User: The most distinctive residue on this target site is a tryptophan, the only one in the protein, sitting on a helix. The target is an MGMT family protein from Archaea, and the binder is an 83-residue minibinder. Here are the starting sequences.
Target: MENLALDLCSNFQRKVLEVVCRIPAGFVSTYACIAKKLSTSPRSIGRALATNPFPIIVPCHRIVKSDGSLGGYQGSAWMKKRLLESEGIKFDENDKILKRFIIGGLK
Starting binder: MAKIFIIVAKIFFKDNEEEAIEKLKQMEKKLKLLKEFRDDVKEKIKKSKDKKERKKIYREVKNEINKILRQANNFIKLLKKLR

Here is the predicted structure of the unmutated complex.
Amino acid sequence: MENLALDLCSNFQRKVLEVVCRIPAGFVSTYACIAKKLSTSPRSIGRALATNPFPIIVPCHRIVKSDGSLGGYQGSAWMKKRLLESEGIKFDENDKILKRFIIGGLK
Amino acid sequence: MAKIFIIVAKIFFKDNEEEAIEKLKQMEKKLKLLKEFRDDVKEKIKKSKDKKERKKIYREVKNEINKILRQANNFIKLLKKLR
């Protein structure tokens, strides 16, 4: 069981997913924040999250752009917004997440 | 499907078993939410003949949810092969 789960992820992707798993429901972090923590680029974080083999349980929907926008194409953004709203996150009139829901430091 | 979610919760969240089971329950609620949202999108696709861009967005939402459900089914099949 555990080996099968690890076989679905590269070492880098696993590190990204582990950091993402520390984000509690009702909060988000940013691609830039995770990239800084892992000494890599935000684009590399985006690629790792786009291929997350464990969607929903590993909550990649809780990662957003630094300006609070959801990113990606509109269909995935609508699904992501619905998931975040179910977790209590609120958006401003420009569809950006209110700053109080964005956390910067993760241990 | 339940077993793989518990294993993933233990690996990635370092949960004990009780915490992992609670996460599974919350995940099941989210999957139900997504299925309900997909059904709403399917209905809107049928009725939205005049709004090409809205149809495209709803189709994209449906396709994303179906990918998640397909991944869940693939994990169930893998678990059956390991037994």
What surrounds that tryptophan, and how far can the answers be trusted?

Reply: It is the target's Trp78. Near it lie greasy residues (Phe54, Ile56, Ile57, Met79, Leu83) and charged ones (Arg14, Glu18, Arg82, Glu87). The binder covers them with three helices. Every structure and outcome here is a model's prediction, and no experiment has tested any of them. The starting design is the first parent.

User: Round one makes three mutations: phenylalanine 13 to methionine on helix 1, leucine 31 to valine on helix 2, and glutamate 60 to serine on helix 3. In the parent, Phe13 packs against the target's Cys21 and Ile57, Leu31 grazes Ile56, and Glu60 hydrogen-bonds to the backbone of Gly75. Is this a gain-of-affinity combination?

Reply: No, predicted affinity is reduced, and the parent stays. The variant has no confidently predicted pose, so its new contacts are unknown. One possible reason is that serine is shorter than glutamate and uncharged, so the bond at Gly75 may be lost. The three effects can't be separated.

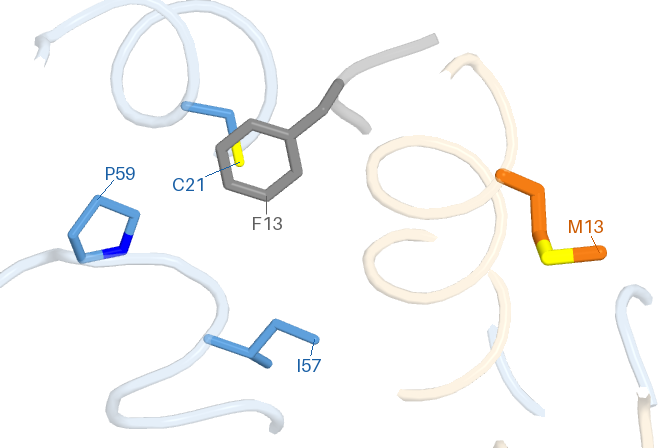
The binder's phenylalanine 13 (gray) to methionine (orange) mutation, laid onto the parent's pose, with target residues Cys21, Ile57 and Pro59 in blue. Only one of the repeated predictions is pictured each time, with dashes for its possible hydrogen bonds; the text goes by what most predictions agree on, which may be fewer bonds.

User: Next, all on helix 3: isoleucine 57 to leucine, isoleucine 65 to tyrosine, and phenylalanine 75 to leucine. Ile57 touches the target's Gln74 and Trp78, Ile65 touches Met79, and Phe75 touches Leu8 and Phe54. Would this be considered an affinity-maturing change?

Reply: No, it is predicted to erode affinity, so the parent is kept. Again the model isn't sure of the pose. Leucine 75 lacks the aromatic ring that met Phe54, which may contribute, but the bulkier tyrosine 65 could equally be at fault.

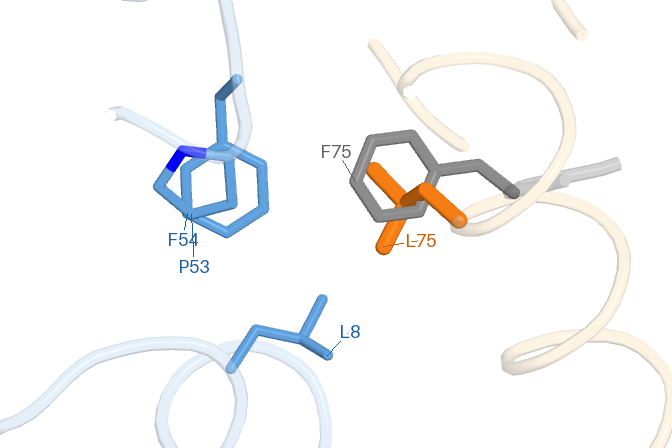
The binder's phenylalanine 75 to leucine mutation, with target residues Leu8, Pro53 and Phe54.

User: True or false: compared with the parent, leucine 31 to tryptophan, phenylalanine 37 to tyrosine (both helix 2) and phenylalanine 75 to aspartate (helix 3) change binding very little? Leu31 just reaches the target's Ile56, Phe37 packs on Arg82, and Phe75 packs on Leu8 and Phe54.

Reply: False; predicted binding deteriorates badly, and the parent is unchanged. No reliable pose emerges. Aspartate puts a negative charge where a ring met greasy residues, a plausible cause, though the other two mutations may share it.

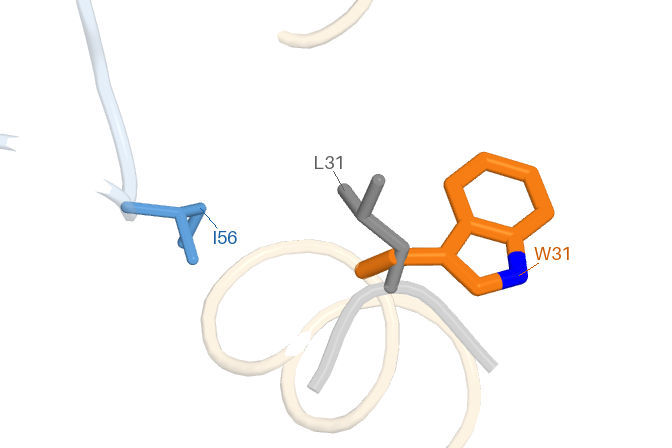
The binder's leucine 31 to tryptophan mutation, laid onto the parent's pose, with target residue Ile56.

User: Now isoleucine 7 to phenylalanine on helix 1 and isoleucine 68 to valine on helix 3. Ile7 touches the target's Met1 and Glu2; Ile68 packs on Pro55, Ile56 and Met79. Is the pair tolerated without loss of affinity?

Reply: Yes, and predicted affinity even improves, so this variant becomes the parent. Phe7 now packs on the target's Arg14, while Val68 keeps all its contacts. The binder's Phe75 gains Ile57, though Phe12 lets go of Leu17 and Glu18. A flat ring against arginine is a favorable pairing and may help, but the two mutations were not tested apart.

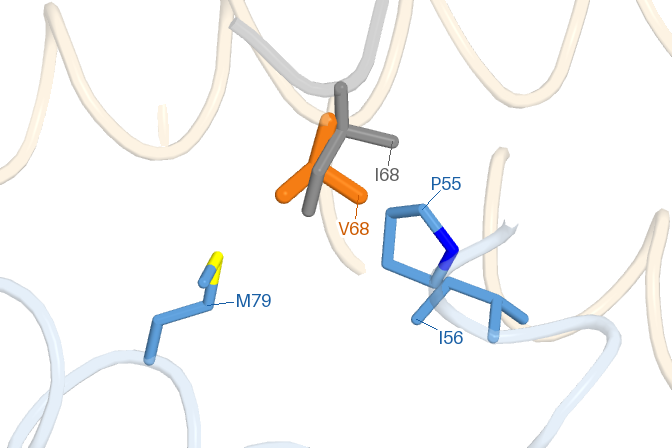
The binder's isoleucine 68 to valine mutation, with target residues Pro55, Ile56 and Met79.

User: From this new parent, lysine 3 to tryptophan and isoleucine 11 to histidine on helix 1, plus isoleucine 65 to methionine on helix 3. Lys3 has no steady target contact, Ile11 packs on the target's Glu18 and Cys21, and Ile65 on Met79. Is the binder likely to be stickier toward the target?

Reply: No, it is predicted to be much less sticky, and the parent stands. The pose is too uncertain to read contacts from. Histidine is more polar than isoleucine and may suit the spot by Cys21 poorly, but that is only one of three candidates.

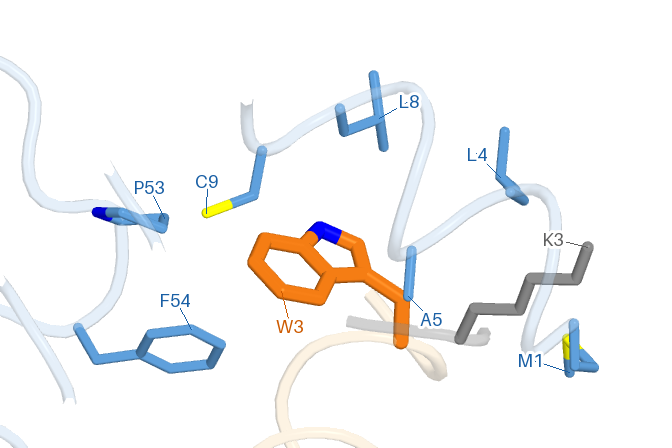
The binder's lysine 3 to tryptophan mutation, with target residues Met1, Leu4, Ala5, Leu8, Cys9, Pro53 and Phe54.

User: Determine whether the variant with isoleucine 4 to aspartate (helix 1) and valine 68 to arginine (helix 3) retains, exceeds or falls short of the parent's binding. Ile4 packs on the target's Phe54, and Val68 on Pro55, Ile56 and Met79.

Reply: It is predicted to fall far short, so the parent remains. The model finds no pose it trusts. Both mutations place a charge against mostly greasy target residues, a likely reason, though neither can be blamed alone.

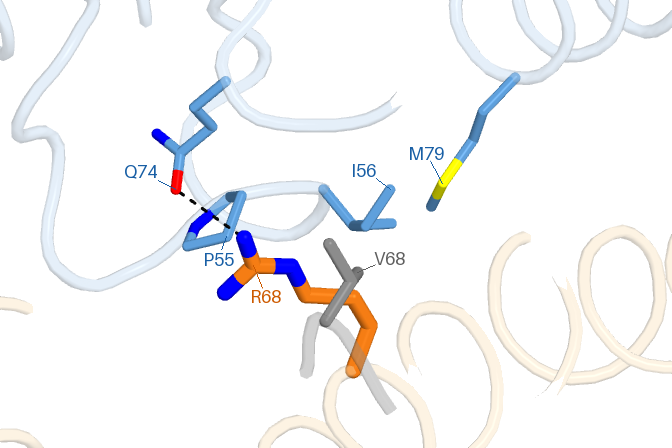
The binder's valine 68 to arginine mutation, with target residues Pro55, Ile56, Gln74 and Met79.

User: Lysine 30 to valine on helix 2 comes with glutamate 60 to arginine on helix 3. Lys30 forms a salt bridge with the target's Glu87 and packs on Ile56 and Leu83, although the like-charged Arg62 is close. Glu60 lightly touches Tyr73 and Gly75. Is this a gain-of-affinity pair?

Reply: No, predicted affinity drops sharply, and the parent is retained. No dependable pose is available. Valine is uncharged and cannot pair with Glu87, which probably matters, but the charge reversal at 60 came along too.

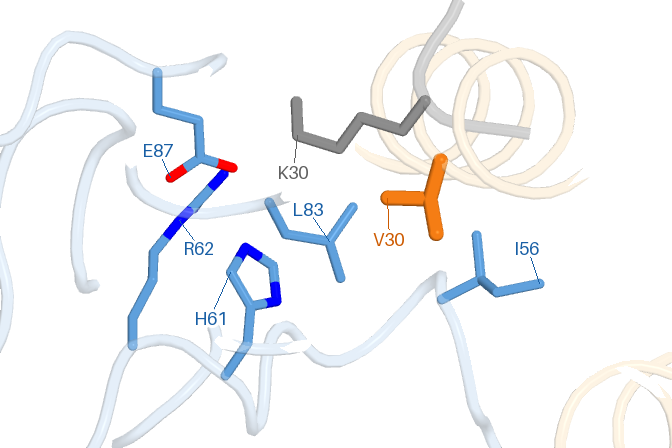
The binder's lysine 30 to valine mutation, with target residues Ile56, His61, Arg62, Leu83 and Glu87.

User: Would isoleucine 4 to alanine (helix 1), valine 61 to isoleucine and isoleucine 65 to valine (both helix 3) be considered affinity-maturing? Ile4 packs on the target's Phe54, Val61 on Gly75 and Trp78, and Ile65 on Met79.

Reply: No, they are predicted to erode affinity, and the parent holds. This time the pose is readable. Ala4 touches the target's Leu8 instead of Phe54, while residues 61 and 65 keep their contacts. The binder's Ile57 also loses Trp78. Alanine's small size may explain the change at Phe54, but not necessarily the whole drop.

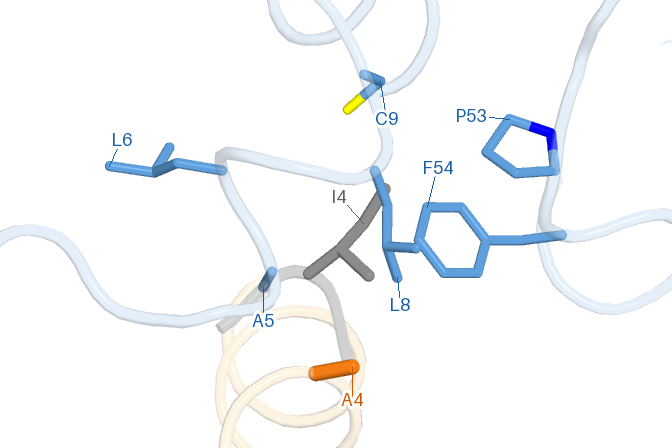
The binder's isoleucine 4 to alanine mutation, with target residues Ala5, Leu6, Leu8, Cys9, Pro53 and Phe54.

User: On helix 3, glutamate 64 to aspartate and phenylalanine 75 to serine. Glu64 hydrogen-bonds to the target's Tyr73 and packs on Gly75 and Met79; Phe75 packs on Phe54 and Ile57. True or false: binding changes very little?

Reply: False; binding is predicted to deteriorate greatly, and the parent is not replaced. The new contacts can't be read with confidence. Serine is small and polar where a large greasy ring sat, which may hurt, and the shorter acid at 64 may add to it.

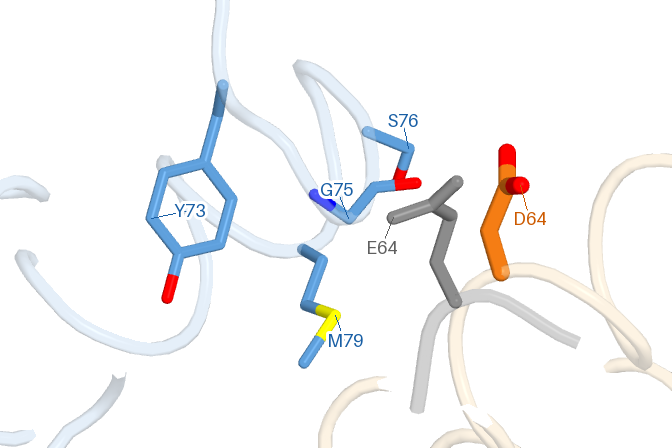
The binder's glutamate 64 to aspartate mutation, with target residues Tyr73, Gly75, Ser76 and Met79.

User: Are lysine 3 to proline (helix 1), lysine 44 to tryptophan (helix 2) and isoleucine 65 to valine (helix 3) tolerated without loss of affinity? Neither lysine has a steady target contact; Ile65 packs on the target's Met79.

Reply: Yes, and predicted affinity even improves, which makes this the new parent. Trp44 now packs on the target's Trp78, Pro3 brushes Arg14, and Val65 keeps Met79. The binder's Tyr58 gives up Trp78. An added aromatic contact at Trp78 is the likeliest help, though the three mutations came together.

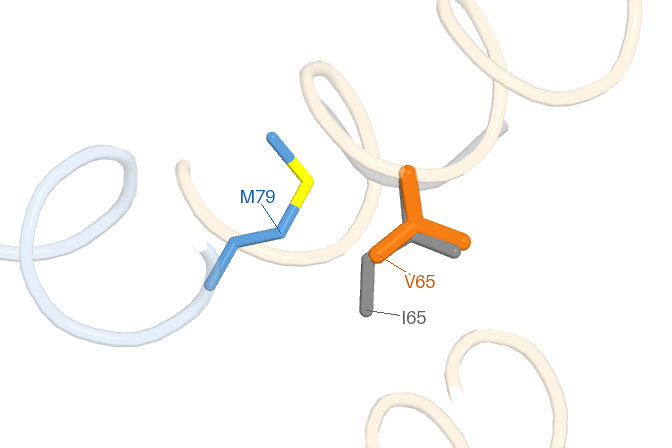
The binder's isoleucine 65 to valine mutation, with target residue Met79.

User: With that parent, take alanine 2 to valine in the leading loop, leucine 33 to methionine on helix 2, and isoleucine 57 to threonine on helix 3. Ala2 skims the target's Leu6, Leu33 packs on Arg82, and Ile57 on Gln74 and Trp78. Likely stickier?

Reply: No, much less sticky by prediction, and the parent carries on. Its pose is not resolved with confidence. Threonine brings a polar hydroxyl to a greasy contact with Trp78, a possible cause that this combination can't isolate.

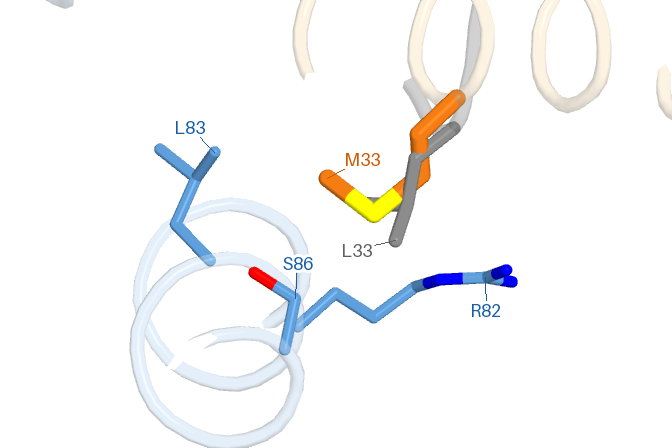
The binder's leucine 33 to methionine mutation, with target residues Arg82, Leu83 and Ser86.

User: Determine whether isoleucine 11 to methionine (helix 1) with glutamine 71 to lysine (helix 3) retains, exceeds or falls short of the parent's binding. Ile11 packs on the target's Cys21, and Gln71 on Pro55.

Reply: It is predicted to exceed it and becomes the parent. Met11 touches Glu18 as well as Cys21. Lys71 hydrogen-bonds to the backbone of the target's Asn52 and packs on Pro53 and Pro55. Both new side chains are longer, which may explain the wider reach; their shares of the gain are unknown.

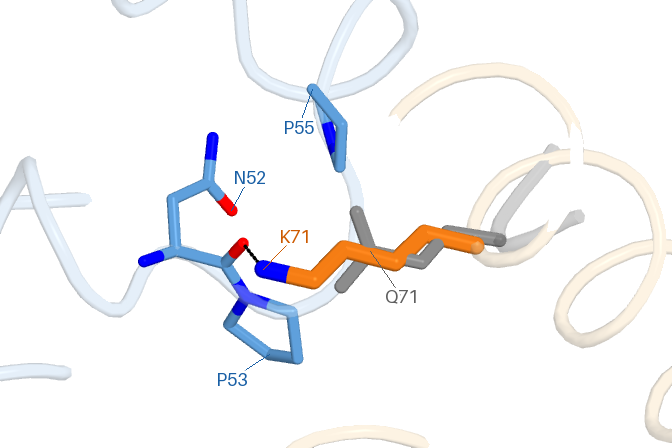
The binder's glutamine 71 to lysine mutation, with target residues Asn52, Pro53 and Pro55.

User: Phenylalanine 5 to alanine on helix 1 and phenylalanine 37 to glutamine on helix 2: a gain of affinity? Phe5 packs on the target's Phe54, and Phe37 on Trp78 and Arg82.

Reply: No, affinity is predicted to fall steeply, leaving the parent in place. The model offers no trustworthy pose. Both mutations remove an aromatic ring from a contact with the target, which is the probable reason, with the blame unassigned between them.

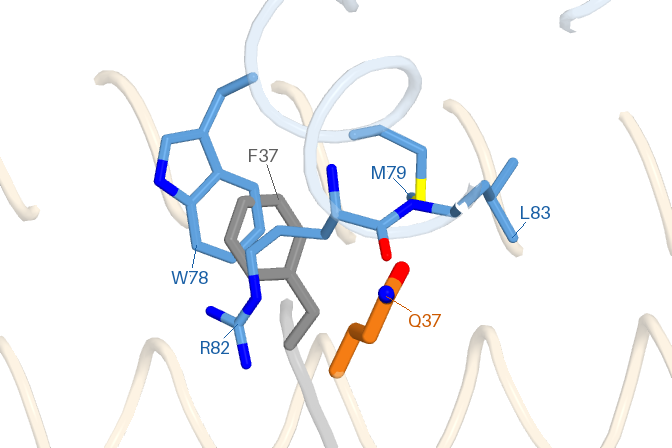
The binder's phenylalanine 37 to glutamine mutation, with target residues Trp78, Met79, Arg82 and Leu83.

User: Would lysine 30 to methionine (helix 2), glutamate 64 to alanine and lysine 67 to arginine (both helix 3) mature affinity? Lys30 has its salt bridge to the target's Glu87, packs on Ile56 and Leu83, and sits near Arg62. Glu64 hydrogen-bonds to Tyr73 and packs on Ser76 and Met79. Lys67 has no steady contact.

Reply: No, affinity is predicted to erode, and the parent stays. Met30 keeps the packing but not the salt bridge, Ala64 keeps only Met79, and Arg67 still makes no steady contact. Elsewhere, the binder's Ile4 gains Phe54, but Trp44 loses Trp78, Ile57 loses Gln74, and Glu60 loses its hydrogen bond at Gly75. The lost polar partnerships probably weigh most.

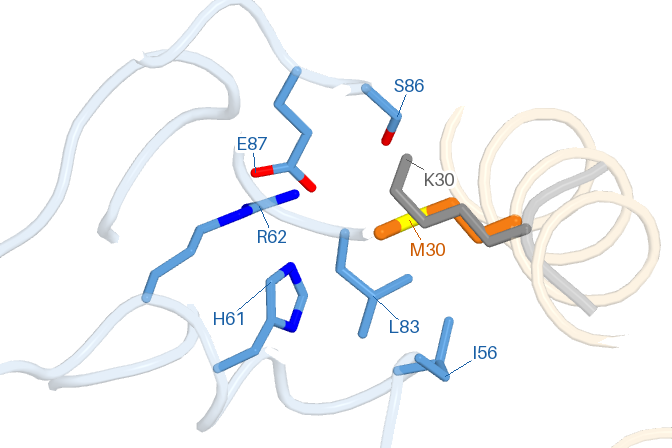
The binder's lysine 30 to methionine mutation, with target residues Ile56, His61, Arg62, Leu83, Ser86 and Glu87.

User: True or false: valine 8 to methionine and phenylalanine 12 to valine, both on helix 1, change binding very little? Val8 packs on the target's Phe54 and Val58, and Phe12 on Ile57.

Reply: True, by prediction; binding is about the same, so the parent is not replaced. Met8 and Val12 keep the same target contacts. All four side chains are greasy, which may be why the swap is tolerated, although opposing effects could also cancel.

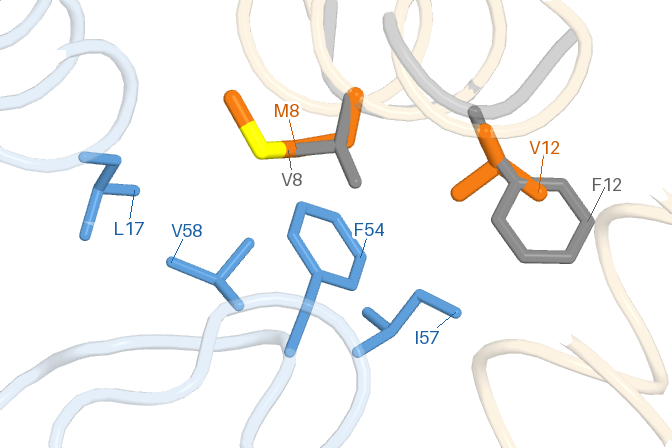
The binder's valine 8 to methionine and phenylalanine 12 to valine mutations, with target residues Leu17, Phe54, Ile57 and Val58.

User: Are isoleucine 6 to glutamate (helix 1), lysine 30 to methionine (helix 2) and glutamate 64 to glutamine (helix 3) tolerated? Ile6 has no steady target contact. Lys30 has its salt bridge to the target's Glu87, and Glu64 its hydrogen bond to Tyr73.

Reply: No, a large loss of affinity is predicted, and the parent remains. Glu6 still makes no steady contact. Met30 keeps its packing without the salt bridge, and Gln64 keeps Ser76 and Met79 but not Tyr73. The binder's Ile4 gains Phe54, while Met11 loses Glu18. Losing the charge pair likely hurts, but these contacts don't fully explain so large a drop.

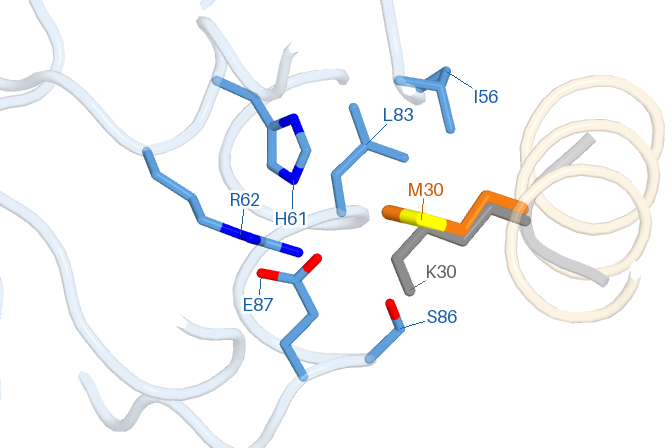
The binder's lysine 30 to methionine mutation beside target residues Ile56, His61, Arg62, Leu83, Ser86 and Glu87.

User: On helix 2, leucine 31 to phenylalanine and leucine 34 to tyrosine. Leu31 barely meets the target's Ile56, and Leu34 packs on Met79 and Leu83. Likely stickier?

Reply: No, far less sticky by prediction, and the parent is kept. There is no firm pose to inspect. Both residues are bulkier, and may not fit the space the leucines filled; which one matters more is unclear.

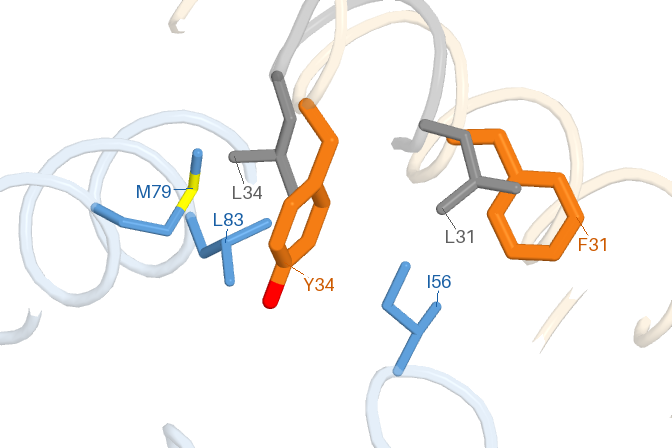
The binder's leucine 34 to tyrosine and leucine 31 to phenylalanine mutations, with target residues Ile56, Met79 and Leu83.

User: Determine whether glutamate 64 to aspartate with lysine 71 to valine, both on helix 3, retains, exceeds or falls short of the parent's binding. Glu64 hydrogen-bonds to the target's Tyr73 and packs on Ser76 and Met79. Lys71 hydrogen-bonds to the backbone of Asn52 and packs on Pro53 and Pro55.

Reply: It is predicted to fall far short, and the parent stays. The binder shifts in its pose. Asp64 now hydrogen-bonds to Ser76 rather than Tyr73, and Val71 only lightly touches Pro53, Phe54 and Pro55. Trp44 loses Trp78, Ile57 loses Gln74, and Glu60 loses its bond at Gly75. Valine cannot replace lysine's hydrogen bond, a likely factor alongside the shorter acid.

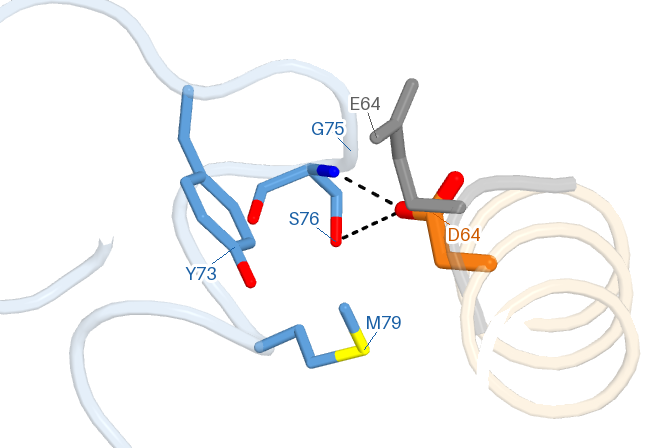
The binder's glutamate 64 to aspartate mutation beside target residues Tyr73, Gly75, Ser76 and Met79.

User: Phenylalanine 5 to histidine (helix 1), phenylalanine 37 to tyrosine (helix 2) and valine 68 to alanine (helix 3): a gain of affinity? Phe5 packs on the target's Phe54, Phe37 on Trp78 and Arg82, and Val68 on Pro55, Ile56 and Met79.

Reply: No, predicted affinity falls heavily, and the parent is unchanged. No confident pose supports a contact-by-contact reading. Each mutation makes a greasy side chain smaller or more polar, which probably weakens the packing, but the individual effects stay mixed.

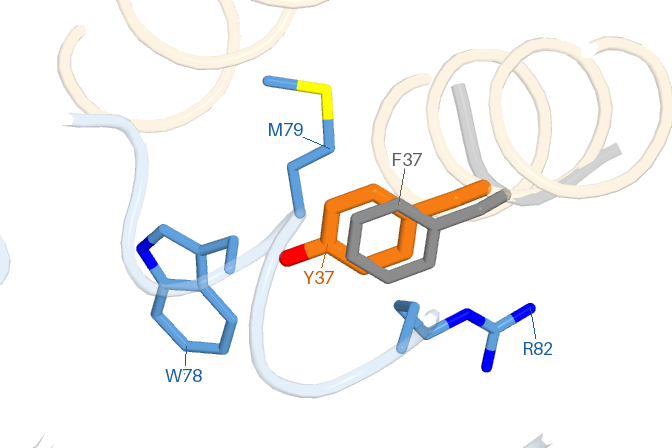
The binder's phenylalanine 37 to tyrosine mutation, with target residues Trp78, Met79 and Arg82.

User: Which design is best overall?

Reply: The parent from the round that brought in methionine 11 and lysine 71. It also carries proline 3, phenylalanine 7, tryptophan 44, valine 65 and valine 68, and is predicted to bind far better than the starting design.
Final binder: MAPIFIFVAKMFFKDNEEEAIEKLKQMEKKLKLLKEFRDDVKEWIKKSKDKKERKKIYREVKNEVNKVLRKANNFIKLLKKLR

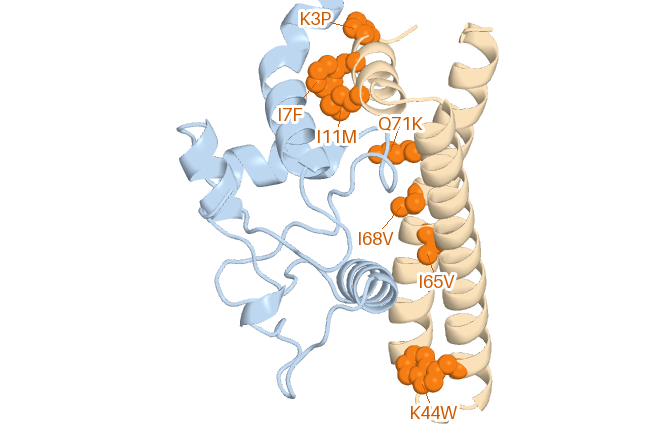
The whole final complex, with the target in pale blue, the binder in pale orange, and the side chains that differ from the start as orange spheres.

User: So what does this target want from a binder?

Reply: The predictions favor a greasy core with a few well-placed polar contacts. Near the target's Phe54 and Ile57, they favor keeping isoleucine 4 and phenylalanines 5 and 75; every replacement tried there sits in a losing combination. Positions 8 and 12 look more forgiving, provided they stay greasy.

Around Trp78, they favor phenylalanine 37, isoleucine 57 and tryptophan 44. Even tyrosine at 37 appears only in losing combinations. By Pro55, Ile56 and Met79, valine suits position 68, while arginine and alanine there accompany large losses. Valine at 65 keeps its contact with Met79 but appears in both a better and a worse variant, so its own effect is open. On helix 1, phenylalanine 7 by Arg14 and methionine 11 by Cys21 both came with gains.

The polar positions need specific partners: lysine 30 for Glu87, glutamate 64 for Tyr73, and lysine 71 for the backbone of Asn52. What to avoid is neutralizing 30, shortening or neutralizing 64, placing acids against the greasy patch, and adding bulk at 31 or 34. Most of these mutations were tested in company, so each lesson is a strong hint rather than an isolated effect.